Scientist: The starting design is a nanobody, numbered sequentially along its chain: QVQLVESGGGLVQPRGSLRLSCAASGFTLDNSLVSWYRQAPGKEREMVSTILWSSSPTNYSDSVKGRFTISRDNAKNTVYLHMNSLKPEDTAVYYCNAISEDDTPWGQGTQVTVSS
Its target is a rubrerythrin diiron-binding domain-containing protein from unclassified Chlamydiota, possibly just one domain: MISKEDAKNYLKKMLQIEIGMYNGYKDLDLKVKDPEFKTIFQKLMKDETEHAELVRKLMDLLDKSVK

Backbone model:
């Protein structure tokens, strides 16, 4: 059984990974000029934003949990 | 050094307003999740509001929804908590926390006291 504190630490680490991936694609988007590459990097940035929001929601649910 | 500093707390009358600031140094907030928490004496620290980077939705606890607004100013590397319609039950030390790619700092806290 995972403790509430251990679960929080895992979710914080997962959020940091999503932030890192978002930052990576943002940096690539700023450095490339080809619009087809930019479109794909911007889609990947959007996907990472959605992933980060879901991790945040999991963290919120954990904070509200009785156990 | 990576640091968050809260400011703007104080003593206020019921139904009053305050603006809290959370200013970062040593890193930028523009790709961070920033949250406000509060802790009243004898109670657990609770989430108040959260904001992702500028295009993301904001979130609020039920106890503050409609009264508090979180915002960010990336040019000033600062996140704000606009508190309106304050009640005695809002009395607490307010903390900000940031989760960035590499760091998860907390501020020292700022006291908000709503007189009864």
């Amino acid at each position: 059984m995972i403790s509430k504190e251990d679960a929080k630490n895992y979710l914080k680490k997962m959020l940091q990974i999503e932030i890192g991936m978002y930052n990576g694609y943002k940096d690539l988007d700023l450095k490339v000029k080809d619009p087809e590459f930019k479109t794909i990097f911007q889609k990947l940035m959007k996907d990472e934003t959605e992933h980060a929001e879901l991790v945040r929601k999991l963290m919120d649910l954990l904070d509200k949990s009785v156990k | 050094q990576v640091q968050l500093v809260e400011s703007g707390g104080g003593l206020v009358q019921p139904r009053g307003s305050l603006r809290l600031s959370c200013a970062a140094s040593g890193f930028t907030l523009d790709n961070s999740l920033v949250s406000w928490y509060r802790q009243a004496p004898g109670k657990e620290r609770e989430m108040v509001s959260t904001i992702l980077w500028s295009s993301s939705p904001t979130n609020y606890s039920d106890s503050v929804k409609g009264r508090f607004t979180i915002s960010r100013d990336n040019a000033k590397n600062t996140v704000y908590l606009h508190m309106n319609s304050l009640k005695p039950e809002d009395t607490a030390v307010y903390y900000c926390n940031a989760i960035s790619e590499d760091d998860t700092p907390w501020g020292q806290g700022t006291q908000v006291t709503v007189s009864s």
How does the nanobody sit?

Colleague: It lies across a helical face. In CDR1, Asn31 hydrogen-bonds to target Asn23, and Leu33 rests on target Leu15 and Arg56. In CDR2, Trp53 covers target Ile19, Tyr22, Thr49 and Ala52, while CDR3 reaches target Leu15, Gln16, Gly20 and Asn23. All structures and outcomes here are computed, not measured. Each mutant is compared with the parent, the best design so far, and only an improvement replaces it.

Scientist: What do Glu101→Val and Asp103→Asn do in CDR3?

Colleague: Computed binding is about unchanged. Val101 trades glutamate's contact with target Gly20 and hydrogen bond to Asn23 for packing on target Ile19. Position 103 only grazes target Gln16 either way.

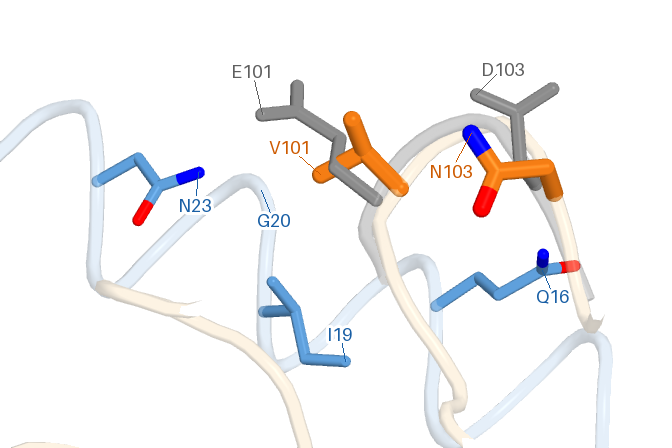
Glu101→Val and Asp103→Asn near target Gln16, Ile19 and Asn23, with old side chains gray, new ones orange and target residues blue. Dashes in these pictures mark polar contacts in a single prediction; the text follows the consensus of the predictions, so the two can differ.

Scientist: And Asn31→Leu with Glu101→Asn?

Colleague: That mutant ranks worse. Leu31 still touches target Asn23 but cannot hydrogen-bond through its side chain, and the shorter Asn101 hardly reaches the helix. Losing both polar links to that target residue may be the cost.

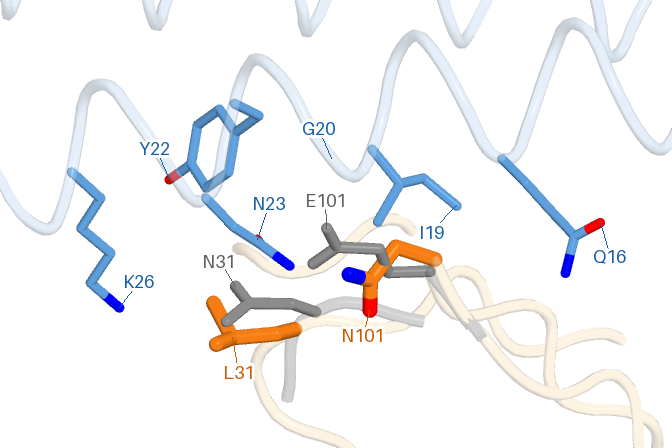
Asn31→Leu and Glu101→Asn near target Gly20, Asn23 and Lys26.

Scientist: What about Asn31→Lys with Ile99→Gln in CDR3?

Colleague: It is a far poorer predicted binder, with no reliable placement. Lysine could be repelled by nearby target Lys26, and glutamine puts a polar group where isoleucine lies against target Leu15. Either might be responsible.

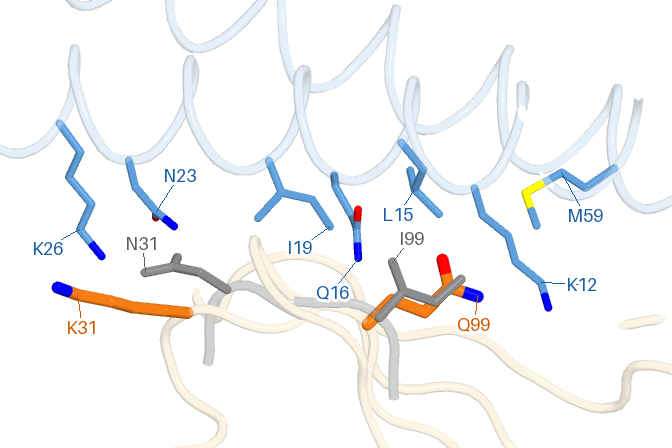
Asn31→Lys and Ile99→Gln with target Leu15, Asn23 and Lys26.

Scientist: Suppose we take Leu33→Asp and, in CDR2, Leu52→Asp.

Colleague: Computed binding goes down. Both aspartates form salt bridges with target Arg56, but the leucines' packing on target Leu15 and Glu53 disappears. Binder Thr50 and Asn59 also leave that arginine, and Trp53 loses its hydrogen bond to target Thr49. Charge pairing apparently cannot repay the lost fit.

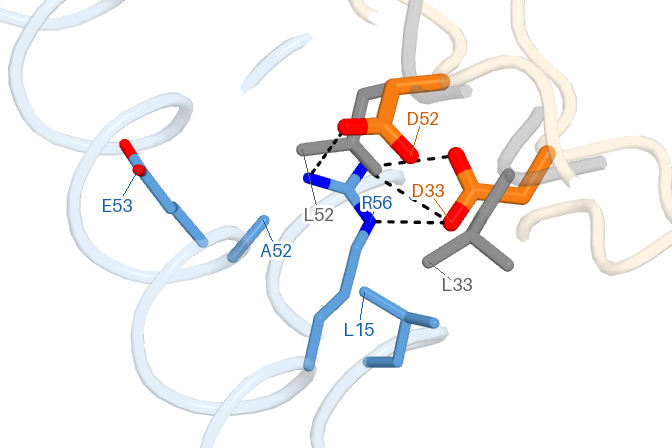
Leu33→Asp and Leu52→Asp around target Leu15, Glu53 and Arg56.

Scientist: How does Asn31→Asp with Glu101→Ala fare?

Colleague: It scores level with the parent. Both side-chain hydrogen bonds to target Asn23 go, and Ala101 makes little contact. However, Asp31 stays against that asparagine and gains a salt bridge to target Lys26, which may compensate.

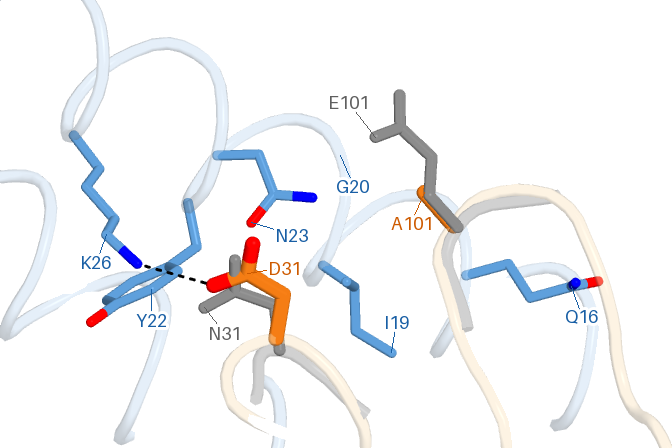
Asn31→Asp and Glu101→Ala near target Asn23 and Lys26.

Scientist: And Asn59→Phe in CDR2 with Ser100→Thr in CDR3?

Colleague: The predicted effect is neutral. Phe59 gives up a hydrogen bond to target Asp60 and spreads over target Glu53, Arg56 and Lys57. Thr100 keeps serine's backbone hydrogen bond to target Gln16. Binder Ile99 and Glu101 gain contact with target Ile19, but CDR1 loses its bond to target Asn23 and its packing on Arg56.

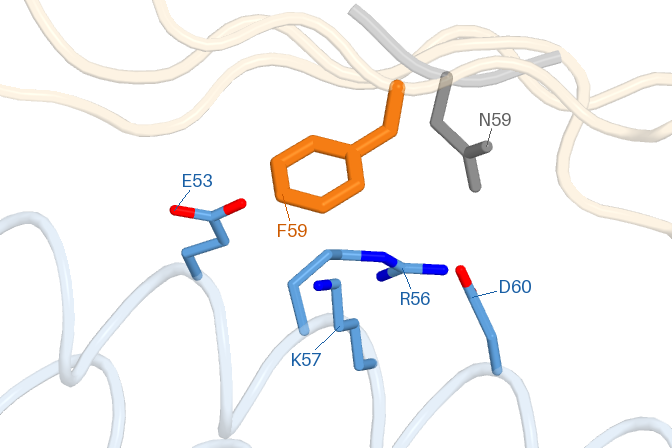
Asn59→Phe beside target Glu53, Arg56, Lys57 and Asp60.

Scientist: What happens with Leu33→Pro and, in CDR2, Ser56→Asn?

Colleague: Computed binding falls sharply, and no dependable pose emerges. Ser56 only skims target Thr49, whereas Leu33 spans target Leu15 and Arg56. I suspect proline, which shortens that reach and constrains the backbone, but the pair isn't separated.

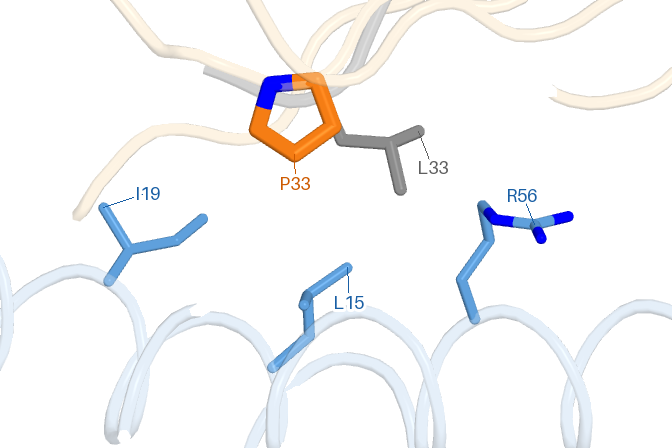
Leu33→Pro overlaid on the parent's pose, with target Leu15, Ile19 and Arg56.

Scientist: How about Trp53→Tyr with Ile99→Leu?

Colleague: This one scores below the parent. The smaller ring keeps target Ile19 and Tyr22 but loses Thr49 and Ala52. Leu99 extends from target Leu15 to Gln16 and Ile19, and binder Asp103 gains a salt bridge to target Lys12, evidently without offsetting the cost.

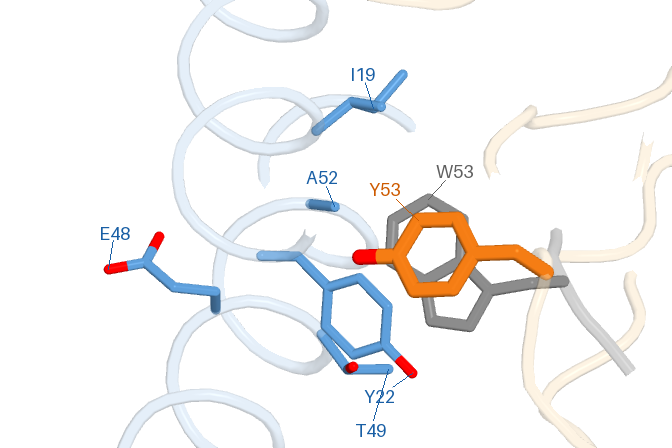
Trp53→Tyr among target Ile19, Tyr22, Thr49 and Ala52.

Scientist: And Asn31→Asp paired with Ile99→Phe?

Colleague: The predicted effect is negative. Asp31 again pairs with target Lys26, while Phe99 reaches beyond target Leu15 to Arg56 and Met59. Binder Tyr37 gains a hydrogen bond to that arginine, but Thr50 and Asn59 stop packing on it, and Ser100 loses its bond to target Gln16. Since Asp31 is tolerated alongside Ala101, the bulky ring is the likelier problem.

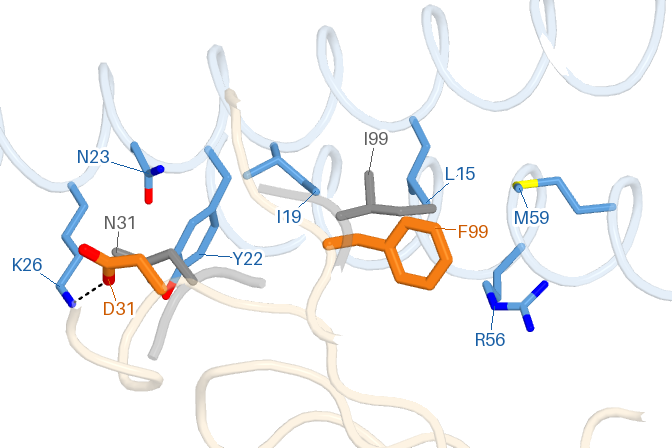
Asn31→Asp and Ile99→Phe with target Leu15, Lys26, Arg56 and Met59.

Scientist: What if Trp53→Tyr comes with Asp102→Asn in CDR3?

Colleague: It ranks about the same. Tyr53 now rests on target Tyr22 and Thr49, and position 102 stays at the fringe of target Gln16. Tyrosine can apparently serve here, which casts suspicion on Leu99 in the earlier pairing.

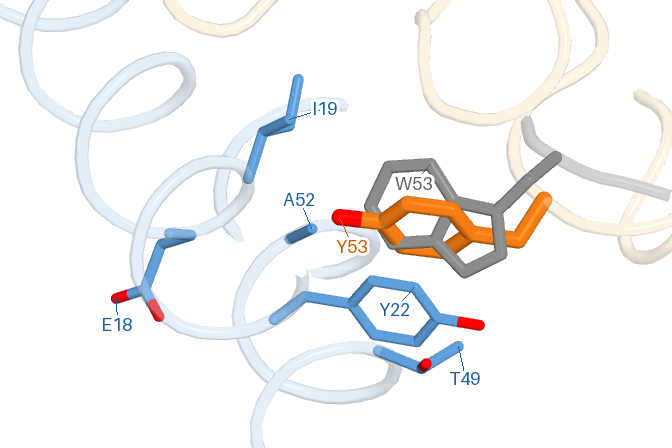
Trp53→Tyr near target Ile19, Tyr22 and Thr49.

Scientist: What do Ile99→His and Glu101→Gln give?

Colleague: A poorer predicted binder, whose position on the target is uncertain. Glutamine could in principle still bond to target Asn23, so a polar ring replacing isoleucine against target Leu15 seems the more plausible cause.

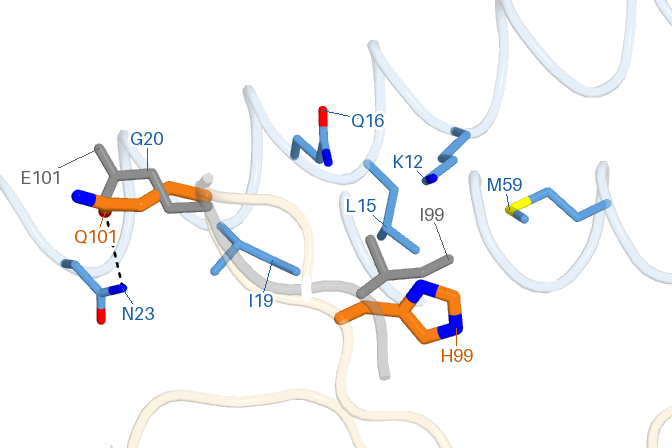
Ile99→His and Glu101→Gln near target Leu15, Gly20 and Asn23.

Scientist: And Asn31→Val with Ile99→Glu?

Colleague: That ranks worse. Val31 touches target Asn23 and Lys26 without the old hydrogen bond, and Glu99 sets a charge against hydrophobic target Leu15, probably a poor match. Binder Ser100 also loses its bond to target Gln16, and Asn59 comes off target Arg56.

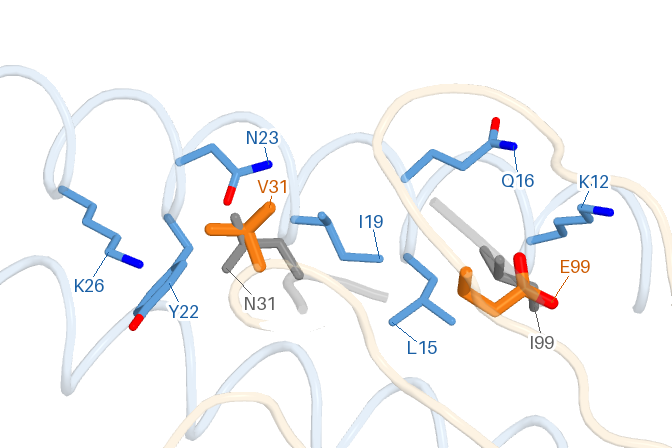
Asn31→Val and Ile99→Glu with target Leu15, Asn23 and Lys26.

Scientist: How do Trp53→Leu and Glu101→Ile do?

Colleague: They score far below the parent, and the complex has no trustworthy pose. Similarly branched valine is tolerated at 101, so I would suspect the loss of a flat ring over target Ile19 and Tyr22.

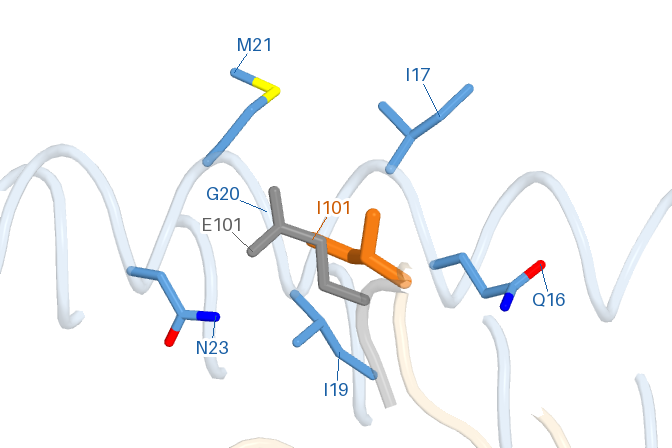
Glu101→Ile superimposed on the parent's pose, near target Ile19, Gly20 and Asn23.

Scientist: What about Trp53→Phe with Glu101→Ala?

Colleague: Computed binding goes up, and both mutations enter the parent. Phe53 covers target Ile19, Tyr22, Thr49 and Ala52 as tryptophan does, without the hydrogen bond to Thr49. Ala101 hardly touches the target, and the bonds from positions 31 and 101 to target Asn23 vanish. A compact nonpolar ring may suit this patch, but the contacts don't explain the gain or say which mutation earns it.

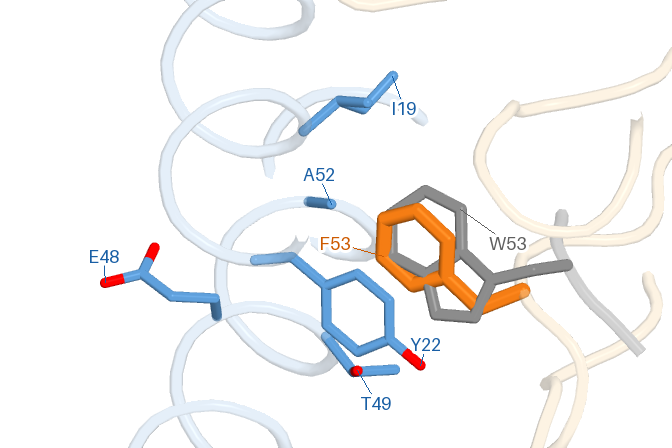
Trp53→Phe against target Ile19, Tyr22, Thr49 and Ala52.

Scientist: On that parent, what do Leu52→His and Ser100→Gln do?

Colleague: The predicted effect is strongly negative, leaving no convincing pose. Histidine may fit poorly where leucine lies on target Ala52 and Glu53, or the longer glutamine may disturb the backbone bond to target Gln16.

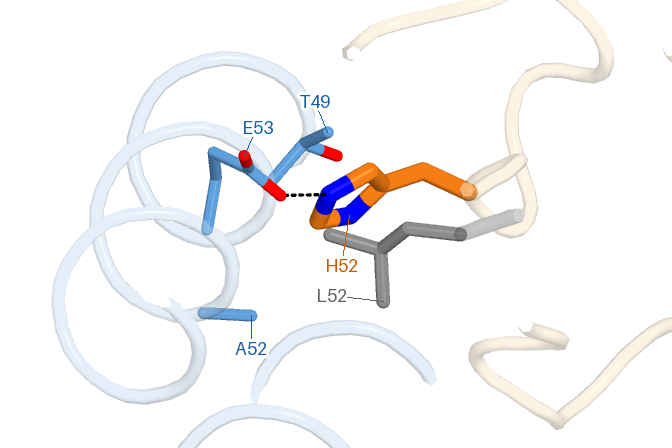
Leu52→His beside target Thr49, Ala52 and Glu53.

Scientist: And Ser55→Ala in CDR2 with Asn59→Phe?

Colleague: The mutant is a poorer predicted binder. Position 55 has little contact either way. In this parent, Asn59 hydrogen-bonds to target Glu53 and leans on Arg56; Phe59 does neither, packing on target Glu53 and Lys57. Keeping the arginine contact may be why the earlier Phe59 mutant holds level.

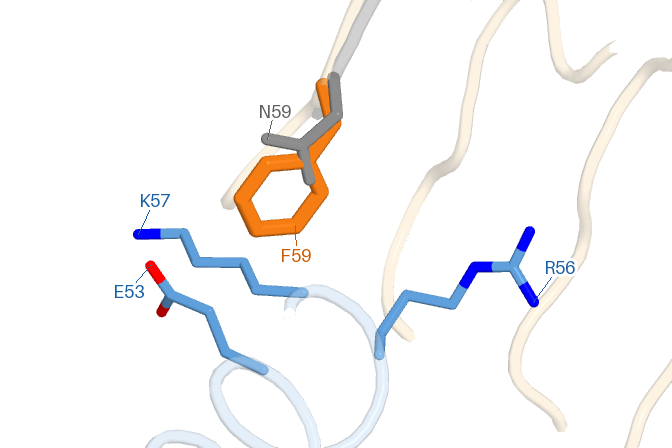
Asn59→Phe with target Glu53, Arg56 and Lys57.

Scientist: What about Asp30→Phe in CDR1 with Thr50→Val in CDR2?

Colleague: Computed binding drops. Asp30 forms a salt bridge with target Lys26 in the parent, whereas phenylalanine merely brushes it. Val50 packs on target Arg56 as threonine does, so the lost charge pair is the more visible cost.

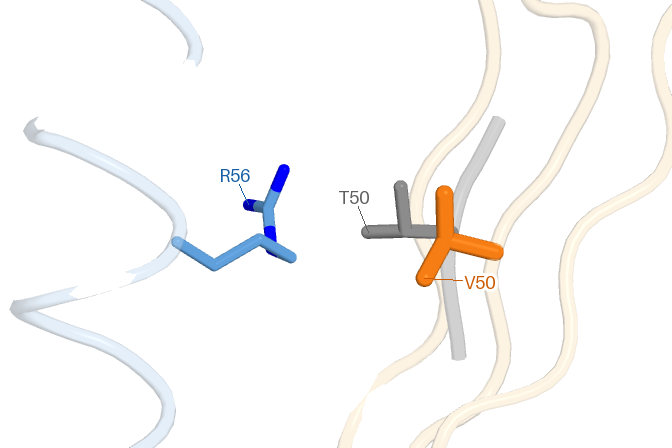
Thr50→Val next to target Arg56.

Scientist: And Pro57→Ser in CDR2 with Ser100→Thr?

Colleague: It ranks better, and both are kept. Ser57 largely gives up proline's contact with target Glu53, while Thr100 preserves the backbone bond to target Gln16. Binder Asn31 gains a backbone hydrogen bond to target Asn23, and Ile99 reaches target Ile19. The loops may settle more favorably, though neither mutation can be credited alone.

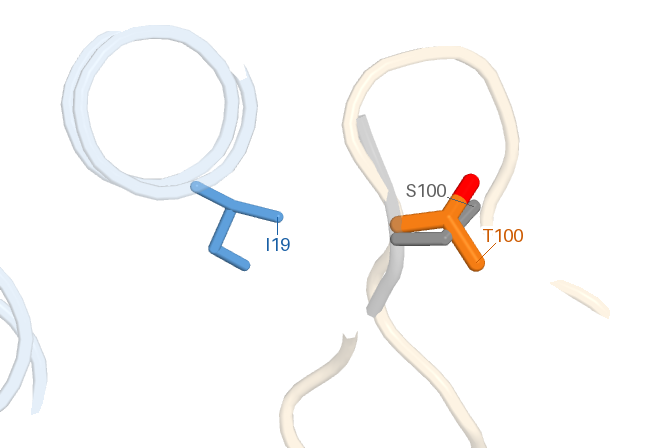
Ser100→Thr near target Ile19.

Scientist: Which design is best overall?

Colleague: That one, carrying Trp53→Phe, Pro57→Ser, Ser100→Thr and Glu101→Ala. It is a far better predicted binder than the start, with a confidently modelled interface.
Its sequence is: QVQLVESGGGLVQPRGSLRLSCAASGFTLDNSLVSWYRQAPGKEREMVSTILFSSSSTNYSDSVKGRFTISRDNAKNTVYLHMNSLKPEDTAVYYCNAITADDTPWGQGTQVTVSS

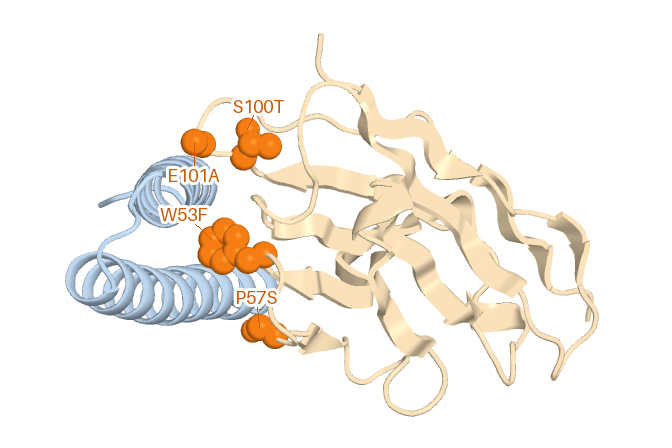
The whole final complex, with the target pale blue, the binder pale orange and side chains that differ from the start as orange spheres.

Scientist: So what does this target want from a binder?

Colleague: The predictions favor an aromatic ring at binder position 53, phenylalanine in the best design, over target Ile19, Tyr22, Thr49 and Ala52, with Leu52 alongside. They favor Ile99 against target Leu15 and Ile19, and a small residue at 100, its backbone bonded to target Gln16. Target Arg56 is best surrounded by binder Leu33, Thr50 and Asn59. At the polar edge, binder Asp30 pairs with target Lys26, and asparagine or aspartate at 31 suits target Asn23. Position 101 can be just alanine.

Because mutations come in pairs, the warnings are tentative: avoid polar or bulky replacements at 99, a nonaromatic residue at 53, aspartate or proline at 33, aspartate or histidine at 52, and lysine or hydrophobic side chains at 31.